# A minibinder against the phenylalanine loop of a MoaF-like protein

A loop phenylalanine, flanked by a glycine and an alanine, was the landmark of this site on an archaeal MoaF-like domain-containing protein. Around it lay further loops and several strands, offering backbone groups, nonpolar surface and charged side chains to a helical minibinder of 64 residues.

Target sequence: MRDFVGTTFEHEWTEGAYTGVIYRVEFISDTMLRWTGIAGFAKGRSDIQKYTLQKINDTISQFSWLANDGLSVIITYNFVTMRSFGVISTKTEQHVLRGSLRKLNSQ

Starting binder: SEEADVNSPFVRHILKEIMRDMTEEELRRYAKDEKAWMEAMAEMGTLNADLVRRLWRRLRRLYG

The predicted pose of the binder on its target:
């Protein structure tokens, strides 16, 4: 789905280390997003993140970046099922996460 | 190992974010009371119990 740019999603992690953590994710462009922590350890935090987009097919896109403190983040959204899959990696550990999405009204 | 677990970049990153909004006095109190820590993290929405216990073990090492 090419038109996620300009869209904001509420993204809840429902399985894995980040269970219960909720972000609001705004895709500013095909290289920049803004995340805002809504629940969990990131609550009240926000930042603009440069990301790499890989379109897997018309339904599934992958977003990846190096976060602050050097964590490697890879997230896959399925825009039909509204489910997500994530891998967060460091030098010594890898965490597989699953989550759900809700499209928010823009404006 | 427990030493690798509490020193991991993953645990350090998350605990740092949580600690931003807490006073040293609050951190010392939580370091002495795992149950209170677990309840506070659940209320915040950090719900993975294994992660929360790893975070507590590092907190205790820093302030315990």
């Amino acid at each position: 789905m090419r038109d996620f740019v300009g869209t904001t999603f509420e993204h809840e992690w429902t399985e894995g280390a980040y269970t219960g953590v909720i972000y609001r994710v705004e895709f500013i462009s095909d290289t920049m997003l803004r995340w805002t922590g809504i629940a969990g350890f990131a609550k009240g935090r926000s930042d603009i993140q440069k990301y790499t987009l890989q379109k897997i097919n018309d339904t599934i896109s992958q977003f990846s970046w190096l976060a602050n403190d050097g964590l490697s983040v890879i997230i896959t959204y399925n825009f039909v099922t509204m489910r997500s899959f994530g891998v967060i990696s460091t030098k010594t550990e890898q965490h597989v996460l699953r989550g759900s999405l809700r499209k928010l009204n823009s404006q | 190992s427990e030493e690798a677990d509490v020193n991991s970049p993953f645990v350090r990153h998350i605990l740092k974010e949580i600690m931003r909004d807490m006073t040293e006095e609050e951190l010392r109190r939580y370091a002495k009371d795992e149950k209170a820590w677990m309840e506070a993290m659940a209320e915040m929405g950090t719900l993975n119990a294994d992660l929360v216990r790893r975070l507590w073990r590092r907190l205790r090492r820093l302030y315990g």

Every structure and binding effect described here was computed, not measured. Each variant was built on the running best and compared with it.

## The binder's second helix and the loops at the rim

The first variant changed binder Ser8 to Asp. This loop serine had donated a hydrogen bond to target Glu93. Predicted affinity was much lower, and no reliable bound structure emerged. Aspartate cannot normally donate that bond, and it probably set one negative charge against another.

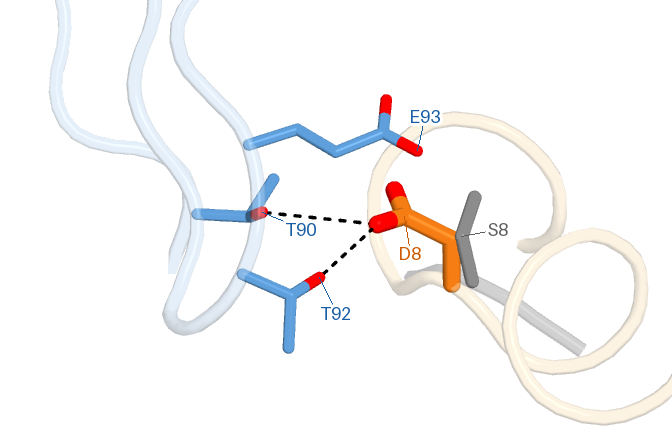
Binder Ser8 to Asp near target Thr90, Thr92 and Glu93, with the old side chain gray, the new one orange and target residues blue. These views use one predicted model apiece and draw its polar contacts as dashes; the text goes by what most predictions agree on, which may be fewer bonds.

Binder His13, in helix 2, hydrogen-bonded to target Asp69 and rested on Leu71. Mutating His13 to Tyr lowered predicted affinity and left the binding mode uncertain. The longer ring may have been unable to sit against the leucine while reaching the aspartate.

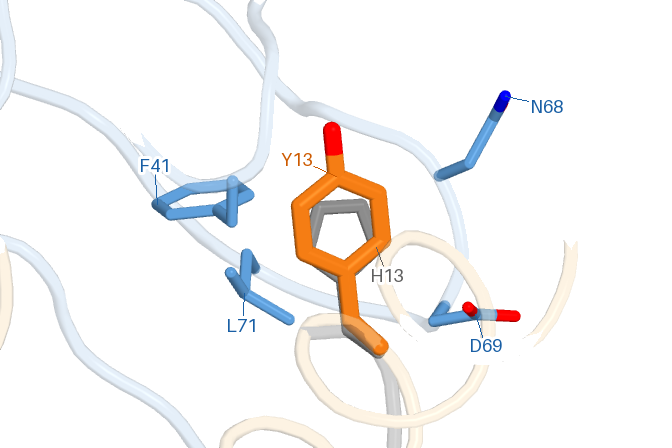
Binder His13 to Tyr beside target Phe41, Asn68, Asp69 and Leu71.

Next came binder Phe10 to Tyr, at a helix 2 position that lay against target Ala17, Tyr18 and His95. Predicted affinity fell steeply, and the binder could not be placed with confidence. Tyrosine adds only a hydroxyl, so the pocket plausibly lacked either room or a partner for it.

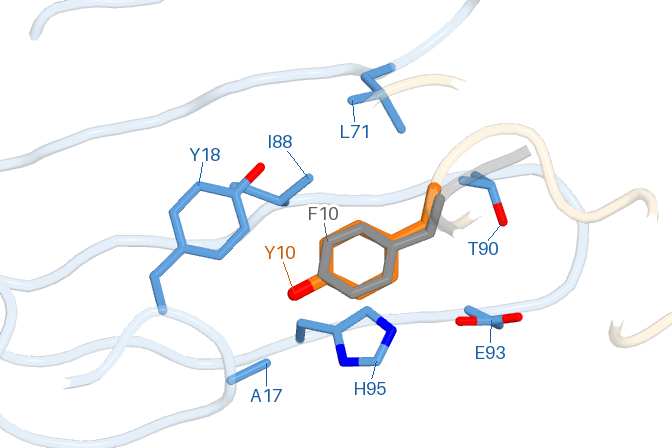
Binder Phe10 to Tyr among target Ala17, Tyr18, Leu71, Ile88, Thr90, Glu93 and His95.

Binder Asn48 to Gln lengthened a loop side chain that hydrogen-bonded to the backbone of target Gly16 and touched Ala17. The result was a much lower predicted affinity, without a dependable model of the complex. An extra methylene may have carried the amide past its backbone partner. The starting design remained the running best.

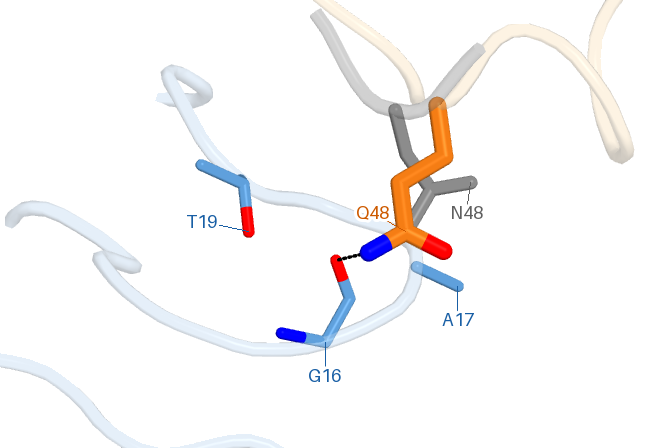
Binder Asn48 to Gln near target Gly16, Ala17 and Thr19.

## The nonpolar surface around target Phe41 and Tyr18

In helix 4, binder Met44 lay over target Gly40 and Phe41 and shared a backbone hydrogen bond with Gly40. With Met44 to Trp, predicted affinity was lower. The backbone bond survived, but the side chain moved to target Lys43, suggesting that the rigid indole could not follow the loop as methionine had.

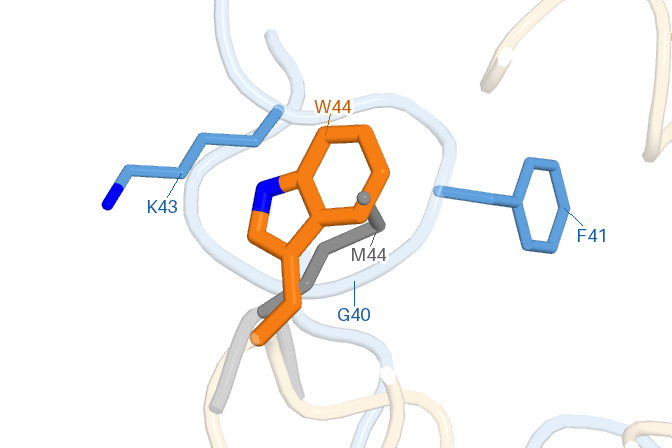
Binder Met44 to Trp beside target Gly40, Phe41 and Lys43.

Another variant combined binder Ile18 to Val with Met44 to Arg. Both original residues touched target Phe41, the isoleucine from helix 2. Predicted affinity was higher, and this became the running best. Val18 still met Phe41, while Arg44 kept methionine's contacts and added hydrogen bonds to the backbone of target Gly40 and Phe41. Elsewhere, binder Glu17 lost a backbone hydrogen bond with target Arg45. Arginine's flexible stem and hydrogen-donating tip seemed suited to the loop, but neither mutation was tested alone.

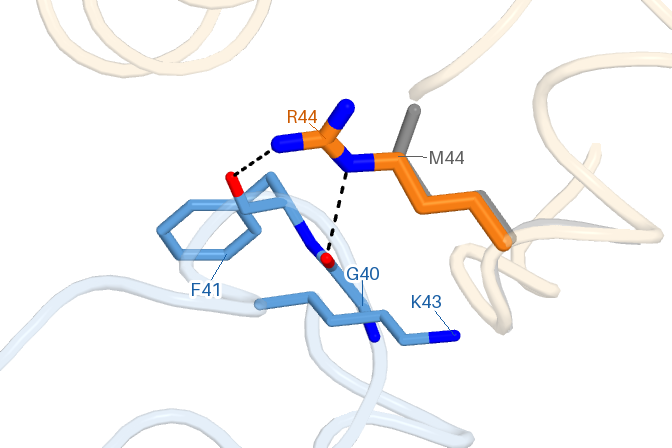
Binder Met44 to Arg beside target Gly40, Phe41 and Lys43.

Binder Leu51, in helix 5, only grazed target Ala17. Changing Leu51 to Met gave a much lower predicted affinity and no trustworthy placement. So light a contact did not explain the loss.

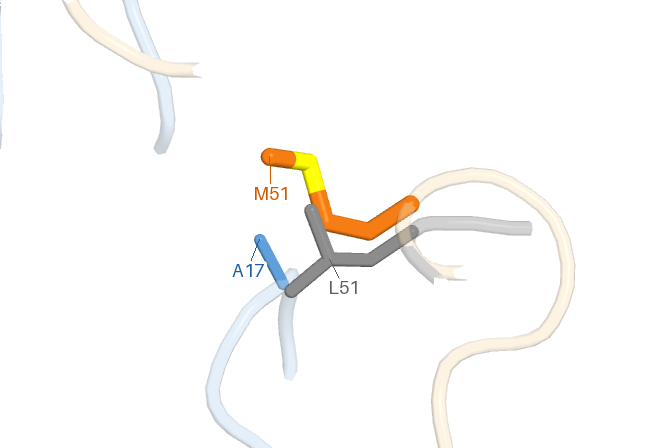
Binder Leu51 to Met near target Ala17.

Binder Ile14 to Leu rearranged a helix 2 side chain that contacted target Tyr18 and Phe41. Predicted affinity rose, and the mutation was carried forward. Leucine kept both aromatic partners, while its surroundings shifted: binder Phe10 gained contact with target Glu93, Glu17 with Phe41, and Thr46 with Gly40. Binder Arg44 stopped lying against Gly40 and Phe41, and Thr46 lost its hydrogen bond to the Phe41 backbone. Leucine favors helices more than isoleucine does, and may also have settled better against the rings.

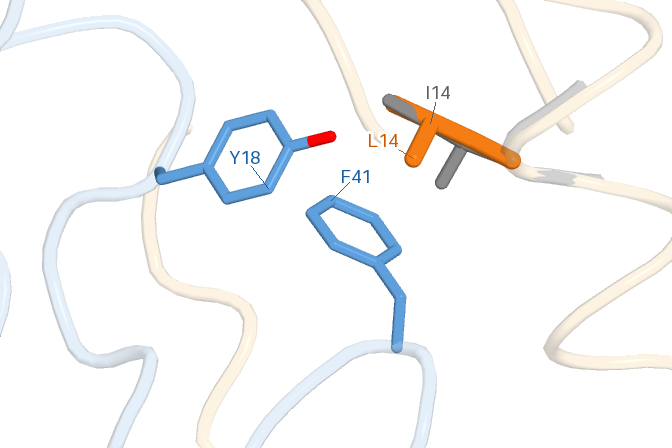
Binder Ile14 to Leu against target Tyr18 and Phe41.

The same position, still touching target Tyr18 and Phe41, then went from Leu14 to Lys. Predicted affinity dropped sharply, and no convincing complex was obtained. The likely cost was burying a charge in a nonpolar patch.

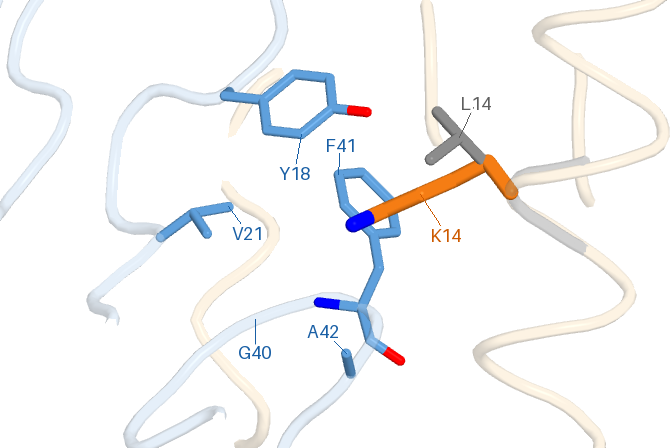
Binder Leu14 to Lys, laid onto the earlier design's pose, with target Tyr18, Val21, Gly40, Phe41 and Ala42.

By now binder Phe10 reached target Ala17, Tyr18, Ile88, Glu93 and His95. The mutation Phe10 to Leu lowered predicted affinity. Of those partners, leucine retained only Glu93 and His95. Binder Asn48 also switched its hydrogen bond from the target's Gly16 backbone to that of Ala17, and Arg44 returned to Gly40. Together with the tyrosine result, this suggested a pocket that leucine underfilled and phenylalanine matched closely.

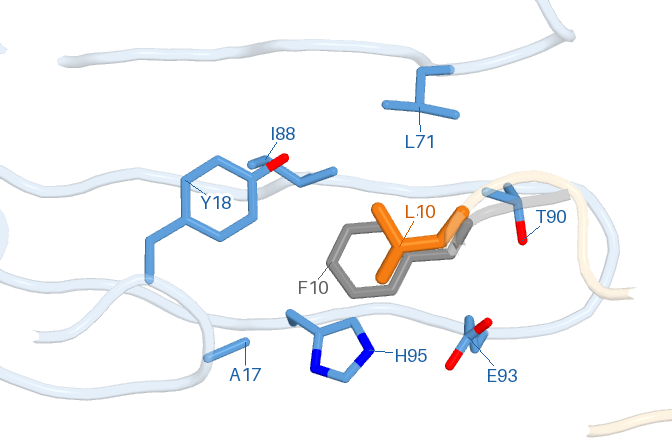
Binder Phe10 to Leu among target Ala17, Tyr18, Leu71, Ile88, Thr90, Glu93 and His95.

Binder Thr46 to Ala was then paired with Leu51 to Met. The loop threonine lay against target Gly40 and Phe41, and the leucine now touched both Ala17 and Phe41. Predicted affinity was higher, making this the running best. Ala46 kept only the Phe41 contact, and Met51 only Ala17, so the contacts offered no clear reason for the gain. Since the same methionine had fared badly before, its effect probably depended on its neighbors, perhaps the smaller Ala46 or the newly installed Leu14.

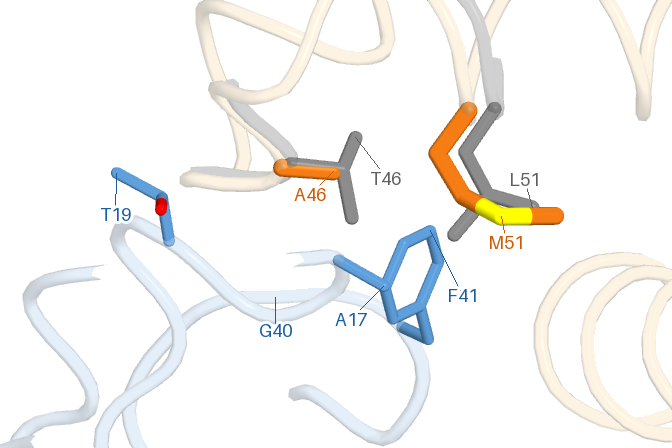
Binder Thr46 to Ala and Leu51 to Met near target Ala17, Thr19, Gly40 and Phe41.

## The polar flanks and the residues beside them

Binder His13 to Lys and Asp21 to Glu were made together in helix 2. The histidine now contacted just target Leu71, while the aspartate brushed Lys43 and Arg45. Predicted affinity declined. Lys13 stayed on Leu71 without forming a salt bridge to target Asp69, and Glu21 only skimmed Lys43. Neither longer side chain secured a charged partner, though the loss could not be assigned to either.

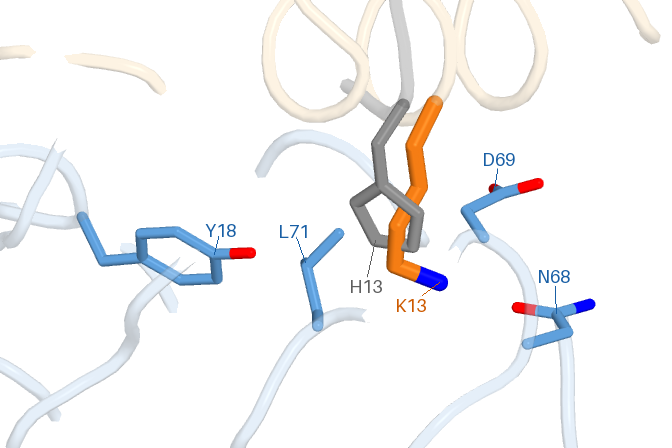
Binder His13 to Lys near target Tyr18, Asn68, Asp69 and Leu71.

The following variant carried binder Glu17 to Gln and Leu47 to Lys. The helix 2 glutamate formed a salt bridge with target Arg45. The loop leucine lay on target Thr19 and Gly20, pairing its backbone with that of Thr19. Predicted affinity was essentially unchanged, and the running best was retained. Gln17 gave up the bridge and only lightly touched target Phe41, Ala42 and Arg45, whereas Lys47 preserved leucine's contacts. The bridge may have mattered little, and the backbone bond at 47 appeared indifferent to the swap, although opposing effects could have cancelled.

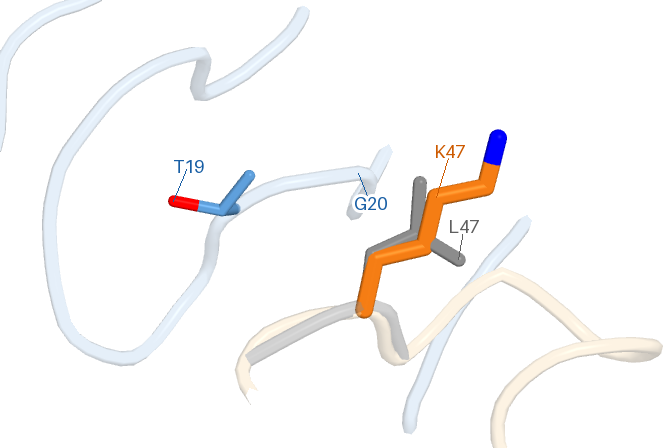
Binder Leu47 to Lys against target Thr19 and Gly20.

Binder Asp21 to Glu returned alongside Gly45 to Gln. The aspartate was only marginally in contact with target Lys43 and Arg45, while the loop glycine made a backbone hydrogen bond with target Val21. Predicted affinity was far lower, and the binder had no well-defined position. Glycine allows close approach and backbone angles that glutamine disfavors, making its loss a plausible cause, but Glu21 may also have contributed.

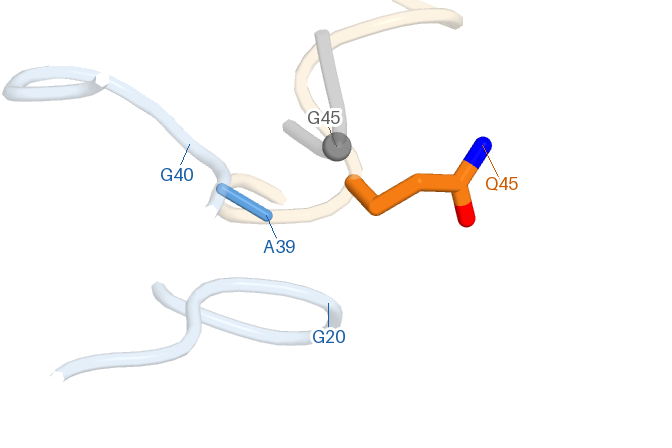
Binder Gly45 to Gln, laid onto the earlier design's pose, with target Gly20, Ala39 and Gly40.

Binder Phe10 to Tyr was combined with Met51 to Lys. The phenylalanine's pocket now included target Leu71 as well, and the methionine rested on target Ala17. A large fall in predicted affinity followed, with no credible bound arrangement. Tyr10 alone had done as much in the starting design, so this said little about Lys51.

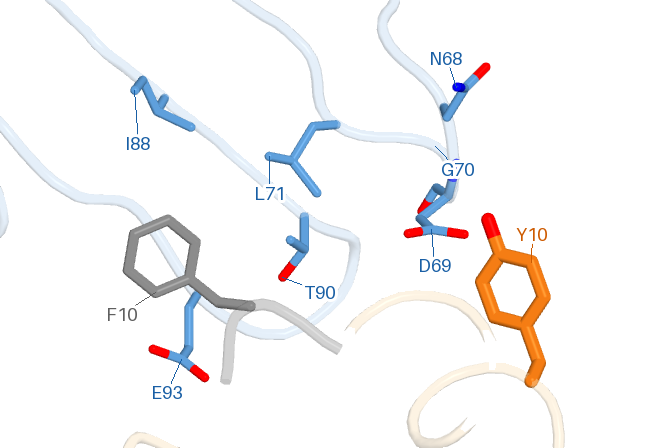
Binder Phe10 to Tyr, laid onto the earlier design's pose, with target Asn68, Asp69, Gly70, Leu71, Ile88, Thr90 and Glu93.

Binder Glu17 to Ile and Arg54 to Glu replaced residues that formed salt bridges with target Arg45 and Glu93, respectively. This pair gave a lower predicted affinity and was not kept. Ile17 lay against target Phe41 and Ala42 and made a backbone hydrogen bond with Arg45, while Glu54, in helix 5, found no lasting partner. Because the Glu17 bridge had been lost earlier without net cost, charge reversal near Glu93 was the likelier cause, though it was not isolated.

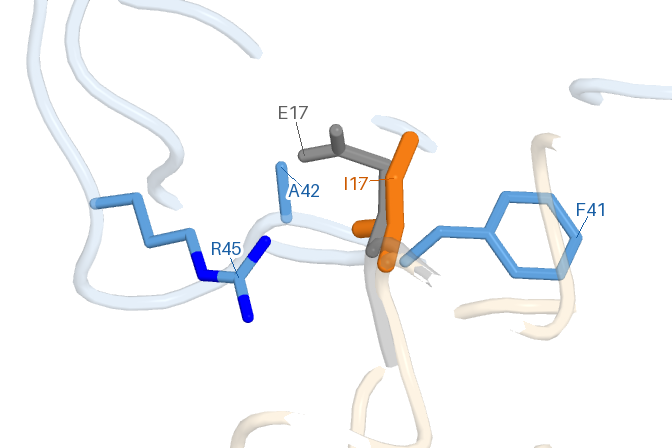
Binder Glu17 to Ile beside target Phe41, Ala42 and Arg45.

## The whole interface

The best design carried Ile14 to Leu, Ile18 to Val, Met44 to Arg, Thr46 to Ala and Leu51 to Met. Its predicted affinity was much higher than the starting binder's, and its interface was modelled with confidence.

Final binder: SEEADVNSPFVRHLLKEVMRDMTEEELRRYAKDEKAWMEAMAERGALNADMVRRLWRRLRRLYG

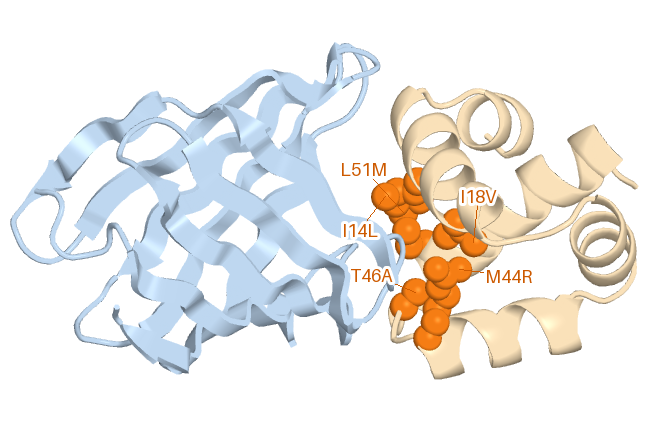
The final complex, with the target pale blue, the binder pale orange and side chains that differ from the start as orange spheres.

The predictions favored nonpolar cover for target Phe41, supplied by binder Leu14, Val18, Ala46 and Leu55, and phenylalanine at binder position 10 to fill the pocket by target Tyr18, Ile88 and His95. They also favored a binder segment that hydrogen-bonded to the target's backbone: Arg44 to Gly40, Gly45 to Val21, Leu47 to Thr19 and Asn48 to Gly16. Within it, a long flexible side chain suited 44, glycine 45 and a short amide 48, while 47 appeared more tolerant. Target Glu93 was best met by donors such as binder Ser8 and Arg54, and histidine remained the preferred residue at binder position 13.

The changes to avoid, on these predictions, were acidic residues facing target Glu93, tyrosine or leucine at binder position 10, a charge at 14 and tryptophan at 44. Methionine at 51 was favored only in combination, so that position was best judged together with its neighbors.